# Reshaping an antibody against a bacteriocin immunity protein

The starting design was an antibody Fv set against the helices and C-terminal tail of a bacteriocin immunity protein from Leuconostoc fallax. All structures and binding outcomes here came from computational prediction, not experiment.

Target: MKNKRMDAVLEAFNNAYNDPAAMAFPGIADILTKYQPKMNHTAINRSVISALGHDLHIYALLNLGKTSETVNTLIVALGRSWDQDNFAKGISLTLF

Starting design: VH: QVQLQQSGADLVRPGASVKLSCTASGFDLSKYLIHWVKQRPEQGLEWIGRILREYSHTKYAPKFQDKATLTADTSSNTAYLQLSSLTSEDTAVYYCGRGTRGGSWGQGTTLTVSS VL: DIVMTQSQKLMSTSVGDRVSITCKASQIVDGFLAWYQQKPGQSPKPLIYLAESRNTGVPDRFTGSGSGTDFTLTINNVQSDDLADYFCLQQNFESSTFGAGTKLELK

This is the structural model for those sequences.
């Protein structure tokens, strides 16, 4: 409730997690399954967003964006939820 | 404080090669995407490529695949752009940059290729 | 490759005005769109990332909007310090492309 961007992340995650096209990529399925237990209002925090964002950005970068539309939507939502501290620990994948 | 310090201006002859440097302070360069950009007054900004040293990842714009080589040295926290077979078309200002959010651009290196 | 078109090469304005600088992509850009400001003799300065998010230290009179192929940088209450060149940048995970730029100047 206090963080509209956290709500957007939770929704986008849920959409990707329940998307067969997204889960057909083994690397994506592994990443989303790893973070699924923390994708609720109780467990989600800046550290979780940074770590999930990092793992998905690296996967997408190394696979030249060969993912699904729902994963791309999640990556954008995560990027918009990052703050300075999260980005200092992870990869800056916004190209400039 | 995050900074990228680039090597000084360079004057080189056609046919030679040059290696431009970009040294990071305030962050571990190997953990971030470092981009290189070429700027000429009439051509605007052109993306050359990117390097993510930690993952041994490089990617080049098609125009630069046979012109540019990106490397990085973790011990000196420095990224490099090597340009080969220089022509007058390579005369430009070259920038290195770290991503938009929390990102920084170096001050630029002016390269002049002249006979 | 994706082509980014900034149809307005030069825009004249007055202090206090609202201006809109446009950028059009040749194909859909999945939210990976940024805006940059560059003043003479300086490096480009990041303004907007992910189409609509302001970078740290960027005044809230700068707003980014758009989706799909059509994007806009809006500058409200233009200040003399805002007179510069403005570039859009799209990125996908294969490559990146800058627009040709829009110069903002005083009338």
């Amino acid at each position: 409730m206090k963080n509209k961007r956290m709500d957007a992340v939770l929704e986008a995650f849920n959409n990707a997690y329940n998307d067969p096209a997204a889960m057909a990529f083994p690397g994506i399925a592994d990443i989303l399954t790893k973070y699924q237990p923390k994708m609720n209002h109780t467990a989600i925090n800046r550290s979780v967003i940074s770590a999930l964002g990092h793992d998905l950005h690296i996967y997408a970068l190394l696979n030249l964006g060969k993912t699904s539309e729902t994963v791309n939507t999640l990556i954008v939502a995560l990027g918009r939820s990052w703050d300075q501290d999260n980005f200092a620990k992870g990869i800056s994948l916004t190209l400039f | 404080q995050v900074q990228l310090q680039q090597s000084g201006a360079d004057l080189v002859r056609p046919g030679a090669s040059v290696k431009l440097s970009c040294t990071a302070s305030g962050f571990d360069l190997s953990k971030y995407l470092i981009h290189w950009v070429k700027q000429r007054p009439e051509q605007g900004l052109e993306w050359i490529g990117r390097i993510l040293r930690e993952y041994s990842h490089t990617k080049y714009a098609p125009k630069f695949q046979d012109k540019a080589t990106l490397t990085a040295d973790t011990s000196s926290n420095t990224a490099y752009l090597q340009l080969s077979s220089l022509t007058s078309e390579d005369t430009a200002v070259y920038y290195c940059g770290r991503g938009t959010r929390g990102g920084s651009w170096g001050q630029g290196t002016t390269l002049t290729v002249s006979s | 490759d994706i082509v980014m078109t900034q149809s307005q090469k030069l825009m004249s304005t007055s202090v206090g005005d609202r201006v809109s600088i446009t950028c059009k992509a040749s194909q859909i850009v999945d939210g990976f769109l940024a805006w940059y400001q560059q003043k003479p003799g300086q490096s480009p300065k990041p303004l907007i990332y992910l189409a609509e998010s302001r970078n740290t230290g960027v005044p809230d009179r700068f707003t980014g909007s758009g989706s799909g192929t059509d994007f806009t940088l809006t500058i409200n209450n233009v200040q003399s310090d805002d007179l510069a060149d403005y570039f859009c940048l799209q990125q996908n995970f294969e490559s990146s492309t800058f627009g040709a730029g829009t110069k903002l100047e005083l009338k």

H: and L: mark the antibody's heavy and light chains, and target residues have no prefix. Numbering is sequential along each chain.

The first two heavy-chain loops lay against I58, L61, L62 and I91, while the third reached W82, D83 and the terminal F96. The light chain covered I75, V76 and L64, and L:E52 formed a salt bridge with R80. Each mutant was built on, and compared with, the working design: the best so far.

## 1. L:S96R

L:S96, in the third light-chain loop, had no steady target contact. Arginine there was predicted to destabilize the complex severely. No reliable pose emerged, perhaps because the long side chain lacked room.

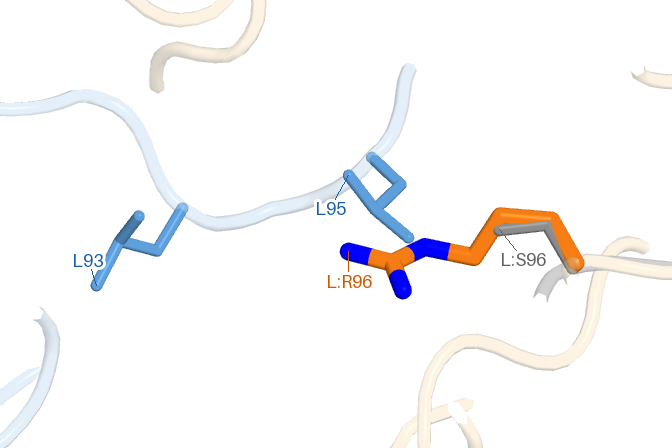
L:S96R overlaid on the earlier pose near L93 and L95, with the old side chain gray, the new orange and the target blue. These views use one predicted model apiece and draw its polar contacts as dashes; some don't hold up in repeat predictions, and the text doesn't count them.

## 2. H:Y32W and L:F93Y

H:Y32 touched S92 and hydrogen-bonded to the A88 backbone, while L:F93 lay against A60, L61, L64 and G65. The mutant was inferior by the score.

The pose changed: H:W32 met L93, and L:Y93 touched I31 and I58 and hydrogen-bonded to D55. The added hydroxyl may have suited the original nonpolar patch poorly, though either substitution could be responsible.

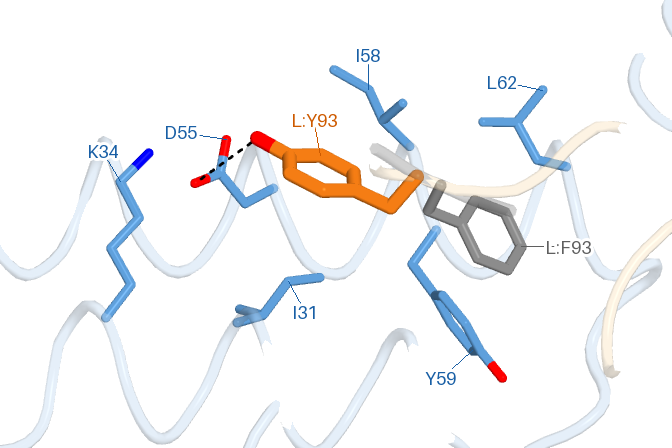
L:F93Y near I31, D55 and I58, with the old binder overlaid on the new pose.

## 3. H:R98P and H:G99A

At the base of the third heavy-chain loop, H:R98 had no lasting contact and H:G99 grazed S92, T94 and F96. The pair was expected to hurt badly. Placement became uncertain, possibly because the loop's backbone lost freedom.

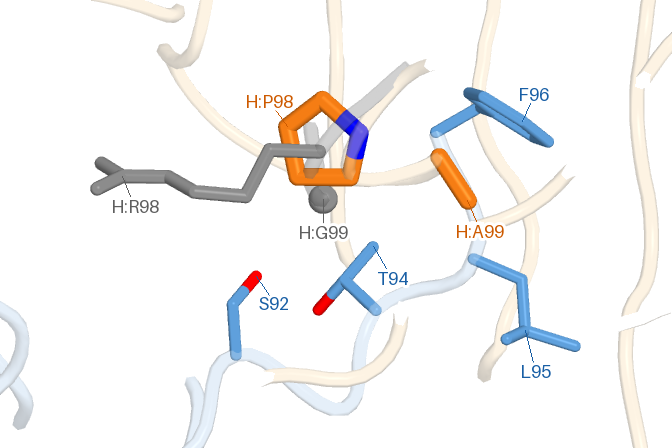
H:R98P and H:G99A overlaid on the earlier pose near S92, T94, L95 and F96.

## 4. L:S96L

Leucine replaced the noncontacting L:S96. Predicted binding diminished sharply, and no dependable pose remained. With a nonpolar residue faring like arginine, size seemed a likelier problem than charge.

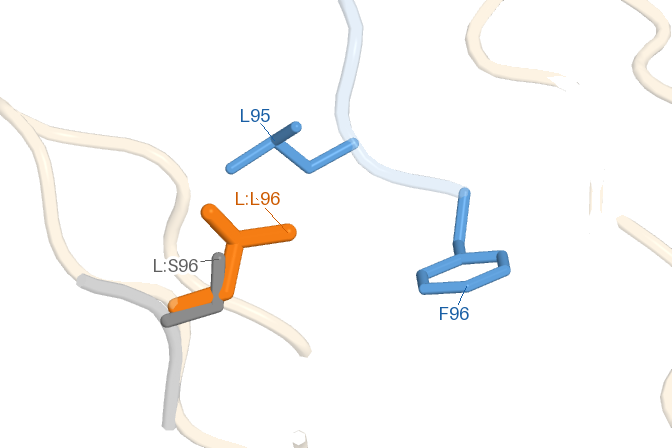
L:S96L overlaid on the earlier pose near L95 and F96.

## 5. H:L33M, H:H35V and H:T100L

H:L33 touched L61, I91 and L95. H:H35 and H:T100 both met F96, the threonine also hydrogen-bonding to its backbone. This mutant was far inferior by the score and had no clear pose. Leucine lacks threonine's hydroxyl, but any of the substitutions might have disturbed the tail's seating.

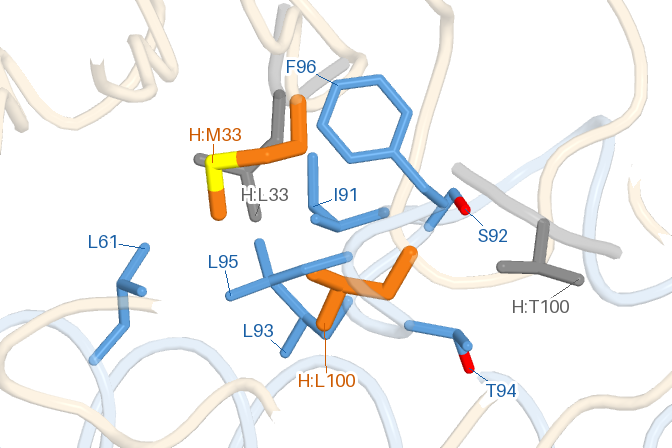
H:L33M and H:T100L overlaid on the earlier pose near L61, I91, L95 and F96.

## 6. H:L33F

Phenylalanine alone replaced the leucine beside L61, I91 and L95. The mutant was predicted to bind much more weakly and could not be placed reliably. A rigid ring probably fitted this hydrophobic spot less well than leucine did.

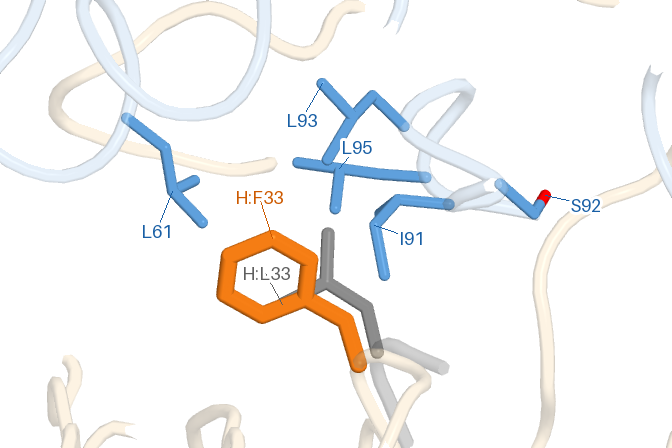
H:L33F overlaid on the earlier pose near L61, I91 and L95.

## 7. H:L33Q, H:R101I and L:L50S

Besides H:L33 on its hydrophobic patch, this changed H:R101, which touched D83 and hydrogen-bonded to the W82 backbone, and L:L50, which rested on G79 and R80. The set was expected to hurt greatly. No convincing pose formed, plausibly because two nonpolar contacts turned polar while a hydrogen-bond donor disappeared.

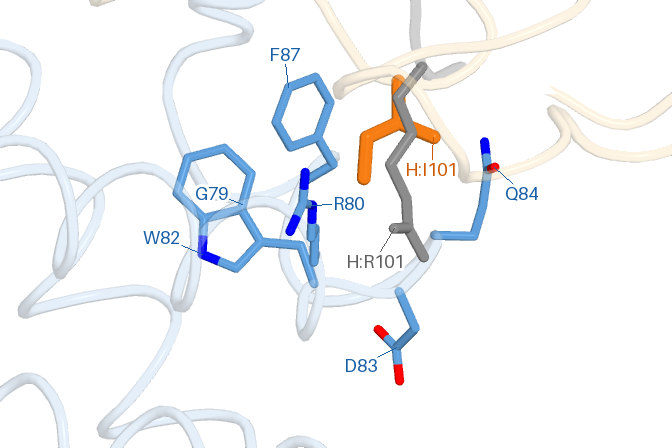
H:R101I overlaid on the earlier pose near W82, D83 and Q84.

## 8. H:R101M, H:G102N and L:A34M

H:R101 held W82 and D83, H:G102 brushed Q84, and L:A34 had no steady contact. Together the substitutions were predicted to destabilize the complex strongly, leaving its pose unresolved. Methionine cannot reproduce arginine's hydrogen bonding, though crowding at the other positions could also explain this.

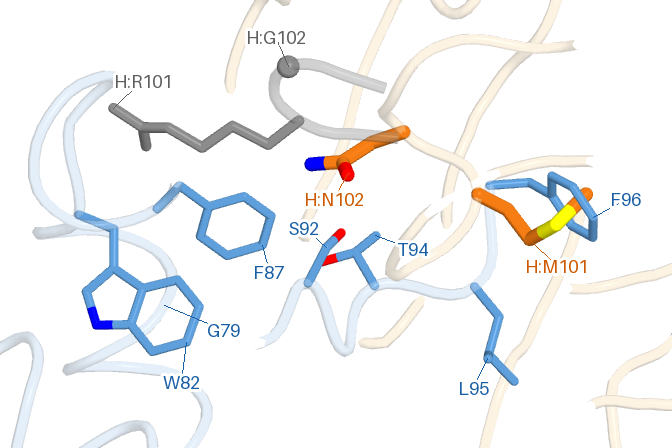
H:R101M and H:G102N overlaid on the earlier pose near W82, F87 and T94.

## 9. L:S96W

Tryptophan took the place of L:S96, which had no regular target partner. The score fell steeply, and no trustworthy pose was found. Charged, aliphatic and aromatic replacements had now fared alike, suggesting a cramped site.

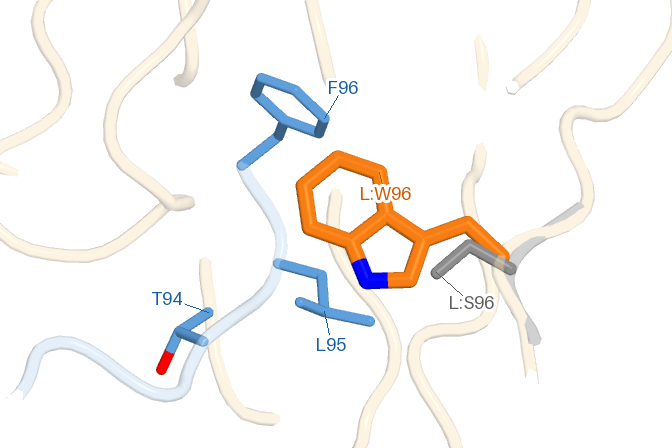
L:S96W overlaid on the earlier pose near T94, L95 and F96.

## 10. H:T100S and L:L50F

H:T100 touched F96 and hydrogen-bonded to its backbone, and L:L50 lay on G79 and R80. The pair was predicted to boost binding, and both were carried forward.

H:S100 only skimmed the tail. L:F50 covered V76 and G79 and kept the backbone hydrogen bond to R80, while H:K59 gained contact with L64. A flat ring may suit the helix surface that glycine leaves open, although neither substitution was tested alone.

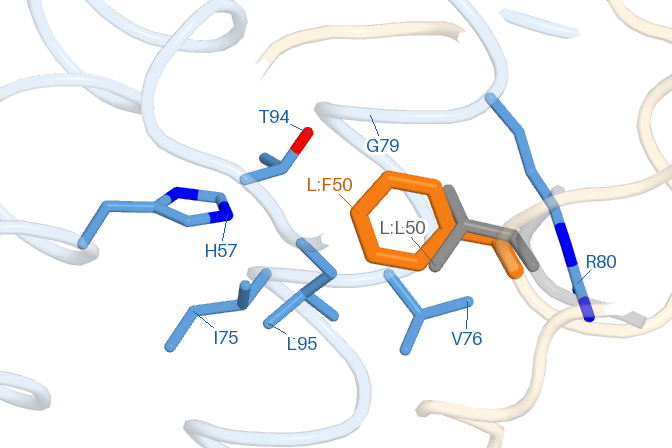
L:L50F near V76, G79 and R80.

## 11. H:Y55R and H:S100T

H:Y55 rested on I58 and L62, and H:S100 lightly touched S92, L95 and F96. The mutant was predicted to bind far more weakly.

H:T100 formed backbone hydrogen bonds with T94 and F96, while H:R55 kept I58 but lost L62. Since the starting design had accommodated threonine, replacing a ring with a charge on a hydrophobic patch was the likelier cause.

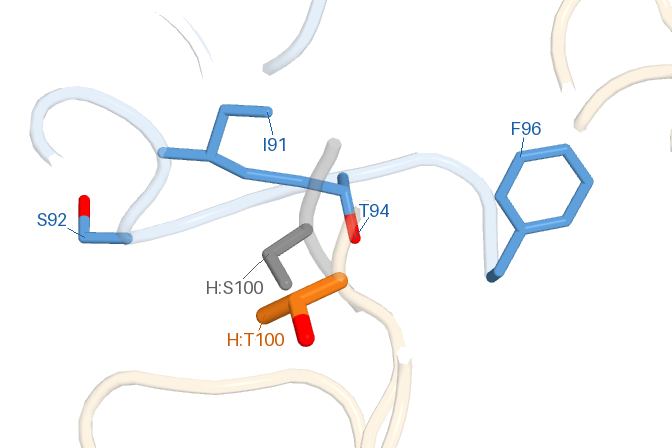
H:S100T near S92, T94 and F96.

## 12. H:R50Y, H:Y55D and H:G99Q

H:R50 hydrogen-bonded to the L61 backbone, H:Y55 covered I58 and L62, and H:G99 grazed the tail. The combination was far inferior by the score, with no settled pose. Aspartate beside nonpolar residues, the loss of arginine and extra bulk near the tail were all possible causes.

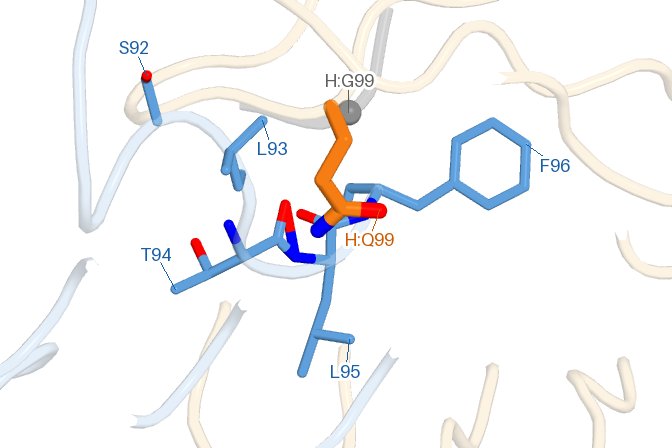
H:G99Q overlaid on the earlier pose near S92, T94 and F96.

## 13. H:L52D and H:S100R

H:L52 made slight contact with I58, as H:S100 did with the tail. These substitutions were expected to hurt substantially. The pose became unreliable, perhaps because both put charges near largely nonpolar surfaces.

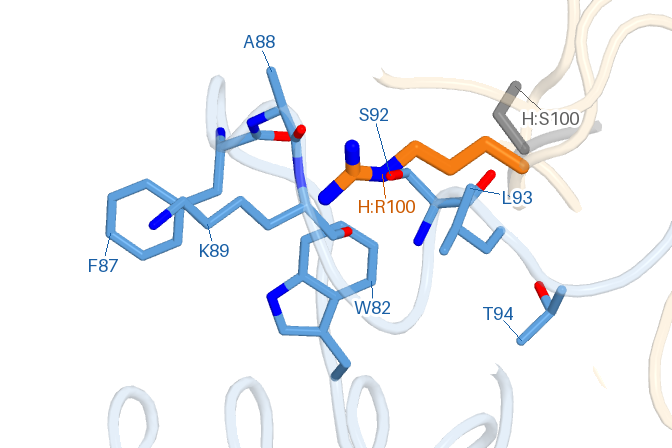
H:S100R overlaid on the earlier pose near W82, F87, S92 and T94.

## 14. H:G99F

H:G99 only brushed S92, T94 and F96. Phenylalanine was predicted to diminish binding greatly.

The ring found no steady partner, the pose shifted, and H:R101 lost W82 and D83. The added bulk probably displaced the loop.

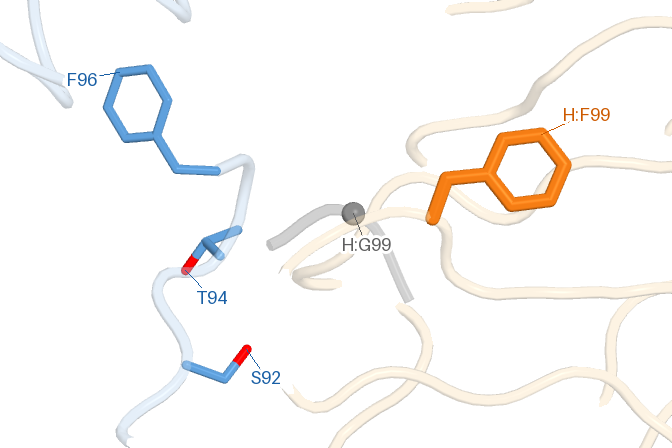
H:G99F near S92, T94 and F96.

## 15. H:G99S and H:S100T

Both original residues sat in light contact with the tail. Predicted binding was essentially unchanged, and the working design stayed as it was.

H:S99 met T94 and H:T100 met F96, while H:R101 lost its packing against D83. Small side chains seemed tolerable here, with gains and losses perhaps cancelling.

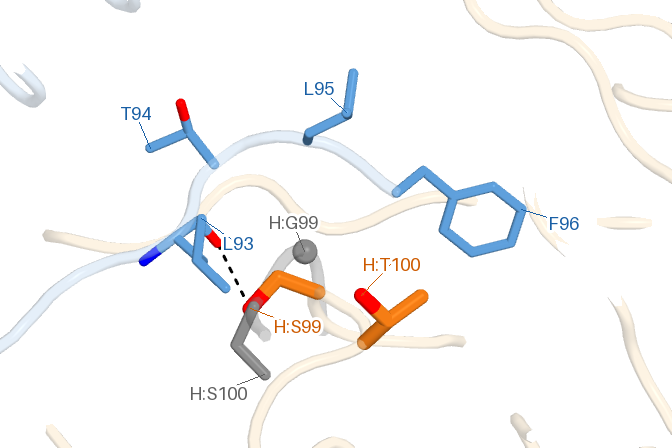
H:G99S and H:S100T near T94 and F96, with the old binder overlaid on the new pose.

## 16. H:L33H, H:R101K and L:D30N

H:L33 touched L61, and H:R101 hydrogen-bonded to the W82 and D83 backbones. L:D30 hydrogen-bonded to N72 but sat near the like-charged E69. The mutant was predicted to destabilize the complex considerably.

H:H33 touched L61 and L93, H:K101 kept only W82, and L:N30 merely grazed N72 and V76. Heavy-chain contacts with L62 and L64 also vanished. These losses apparently outweighed any relief of charge repulsion.

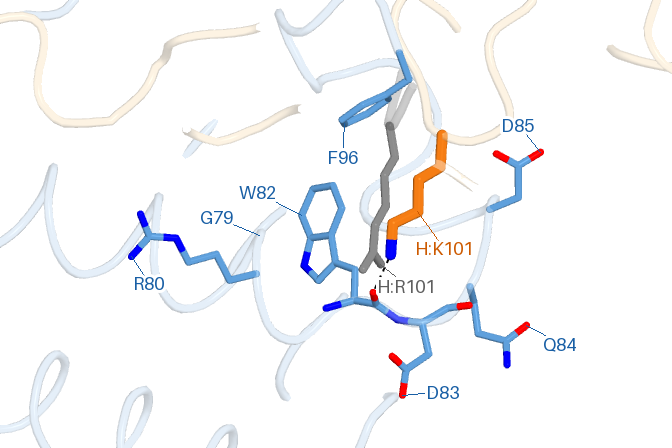
H:R101K near W82 and D83.

## 17. L:E94N

L:E94, in the third light-chain loop, just reached L64. Asparagine was expected to help, and it joined the working design.

L:N94 packed against L64, and H:R101 gained contact with F87. A shorter, neutral side chain was probably easier to accommodate beside leucine.

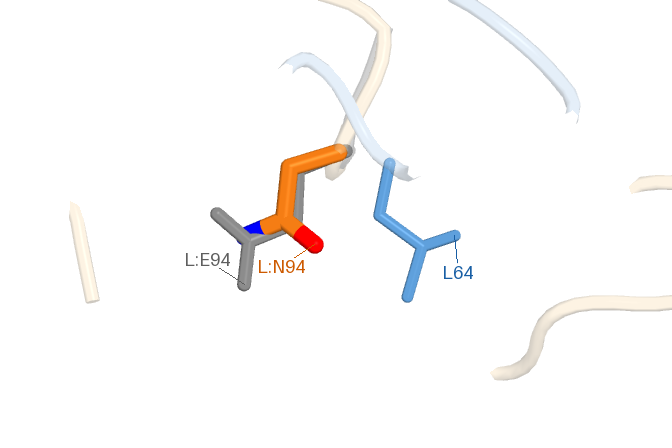
L:E94N beside L64.

## 18. H:G99P, L:Y49N and L:Q91S

H:G99 grazed L95 and F96, the framework residue L:Y49 brushed G79, and L:Q91 touched F96 and hydrogen-bonded to its backbone. The mutant was superior by the score, so all three substitutions were kept.

H:P99 packed against F96, and L:N49 met T94 and L95, hydrogen-bonding to the L95 backbone. L:S91 touched the tail only lightly. L:F50 added packing with R80 and L93, while H:R101 gained a backbone hydrogen bond to D85 but lost packing with W82 and F87. The smaller light-chain residues may have made room for the tail, though individual contributions could not be separated.

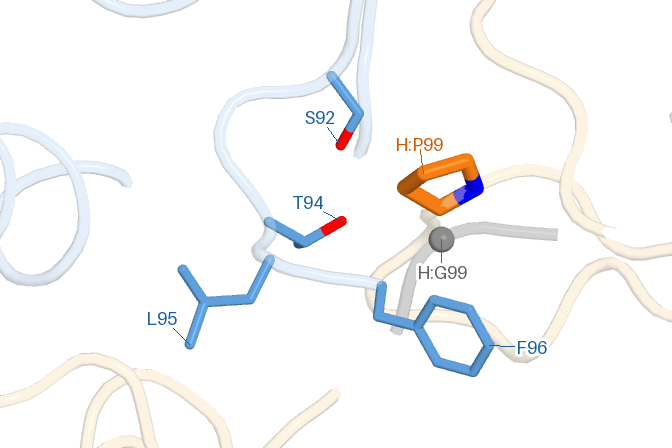
H:G99P near T94, L95 and F96.

## The final design

The best design overall carried H:G99P, H:T100S, L:Y49N, L:L50F, L:Q91S and L:E94N. It was far superior to the start by the score, and its interface was predicted with confidence.

Final design: VH: QVQLQQSGADLVRPGASVKLSCTASGFDLSKYLIHWVKQRPEQGLEWIGRILREYSHTKYAPKFQDKATLTADTSSNTAYLQLSSLTSEDTAVYYCGRPSRGGSWGQGTTLTVSS VL: DIVMTQSQKLMSTSVGDRVSITCKASQIVDGFLAWYQQKPGQSPKPLINFAESRNTGVPDRFTGSGSGTDFTLTINNVQSDDLADYFCLQSNFNSSTFGAGTKLELK

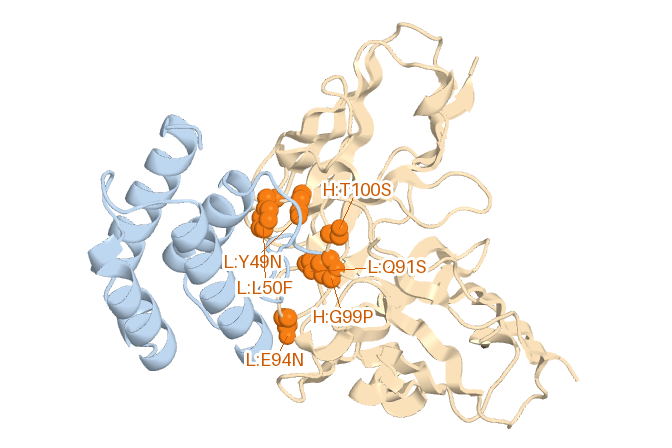
The final complex, with the target pale blue, the binder pale orange and substituted side chains as orange spheres.

## What this target wants

The predictions favored enclosing the target's tail between the two chains. F96 sat among H:H35, H:V37, H:P99, H:W105, L:Y36, L:L89 and L:F98, a largely nonpolar pocket. L:Y36, L:N49 and H:S100 supplied hydrogen bonds to the tail's backbone.

On the helices, the favored partners were hydrophobic: leucine at H:33 against L61, and aromatics at H:55 for I58 and L62, at L:32 and L:50 for V76 and its neighbors, and at L:93 for A60 and L61. A neutral residue was preferred to glutamate at L:94.

Polar anchors completed the modelled interface. H:R101 and H:R50 bonded to the target's backbone, H:Y32 to N86 and L:D30 to N72, while L:E52 paired with R80.

The predictions argued most directly against enlarging L:S96 or putting phenylalanine at H:33 or H:99, where compact residues fared better. Replacing H:R101 or putting a charge at H:55 also accompanied large predicted losses, though only in combination with other substitutions.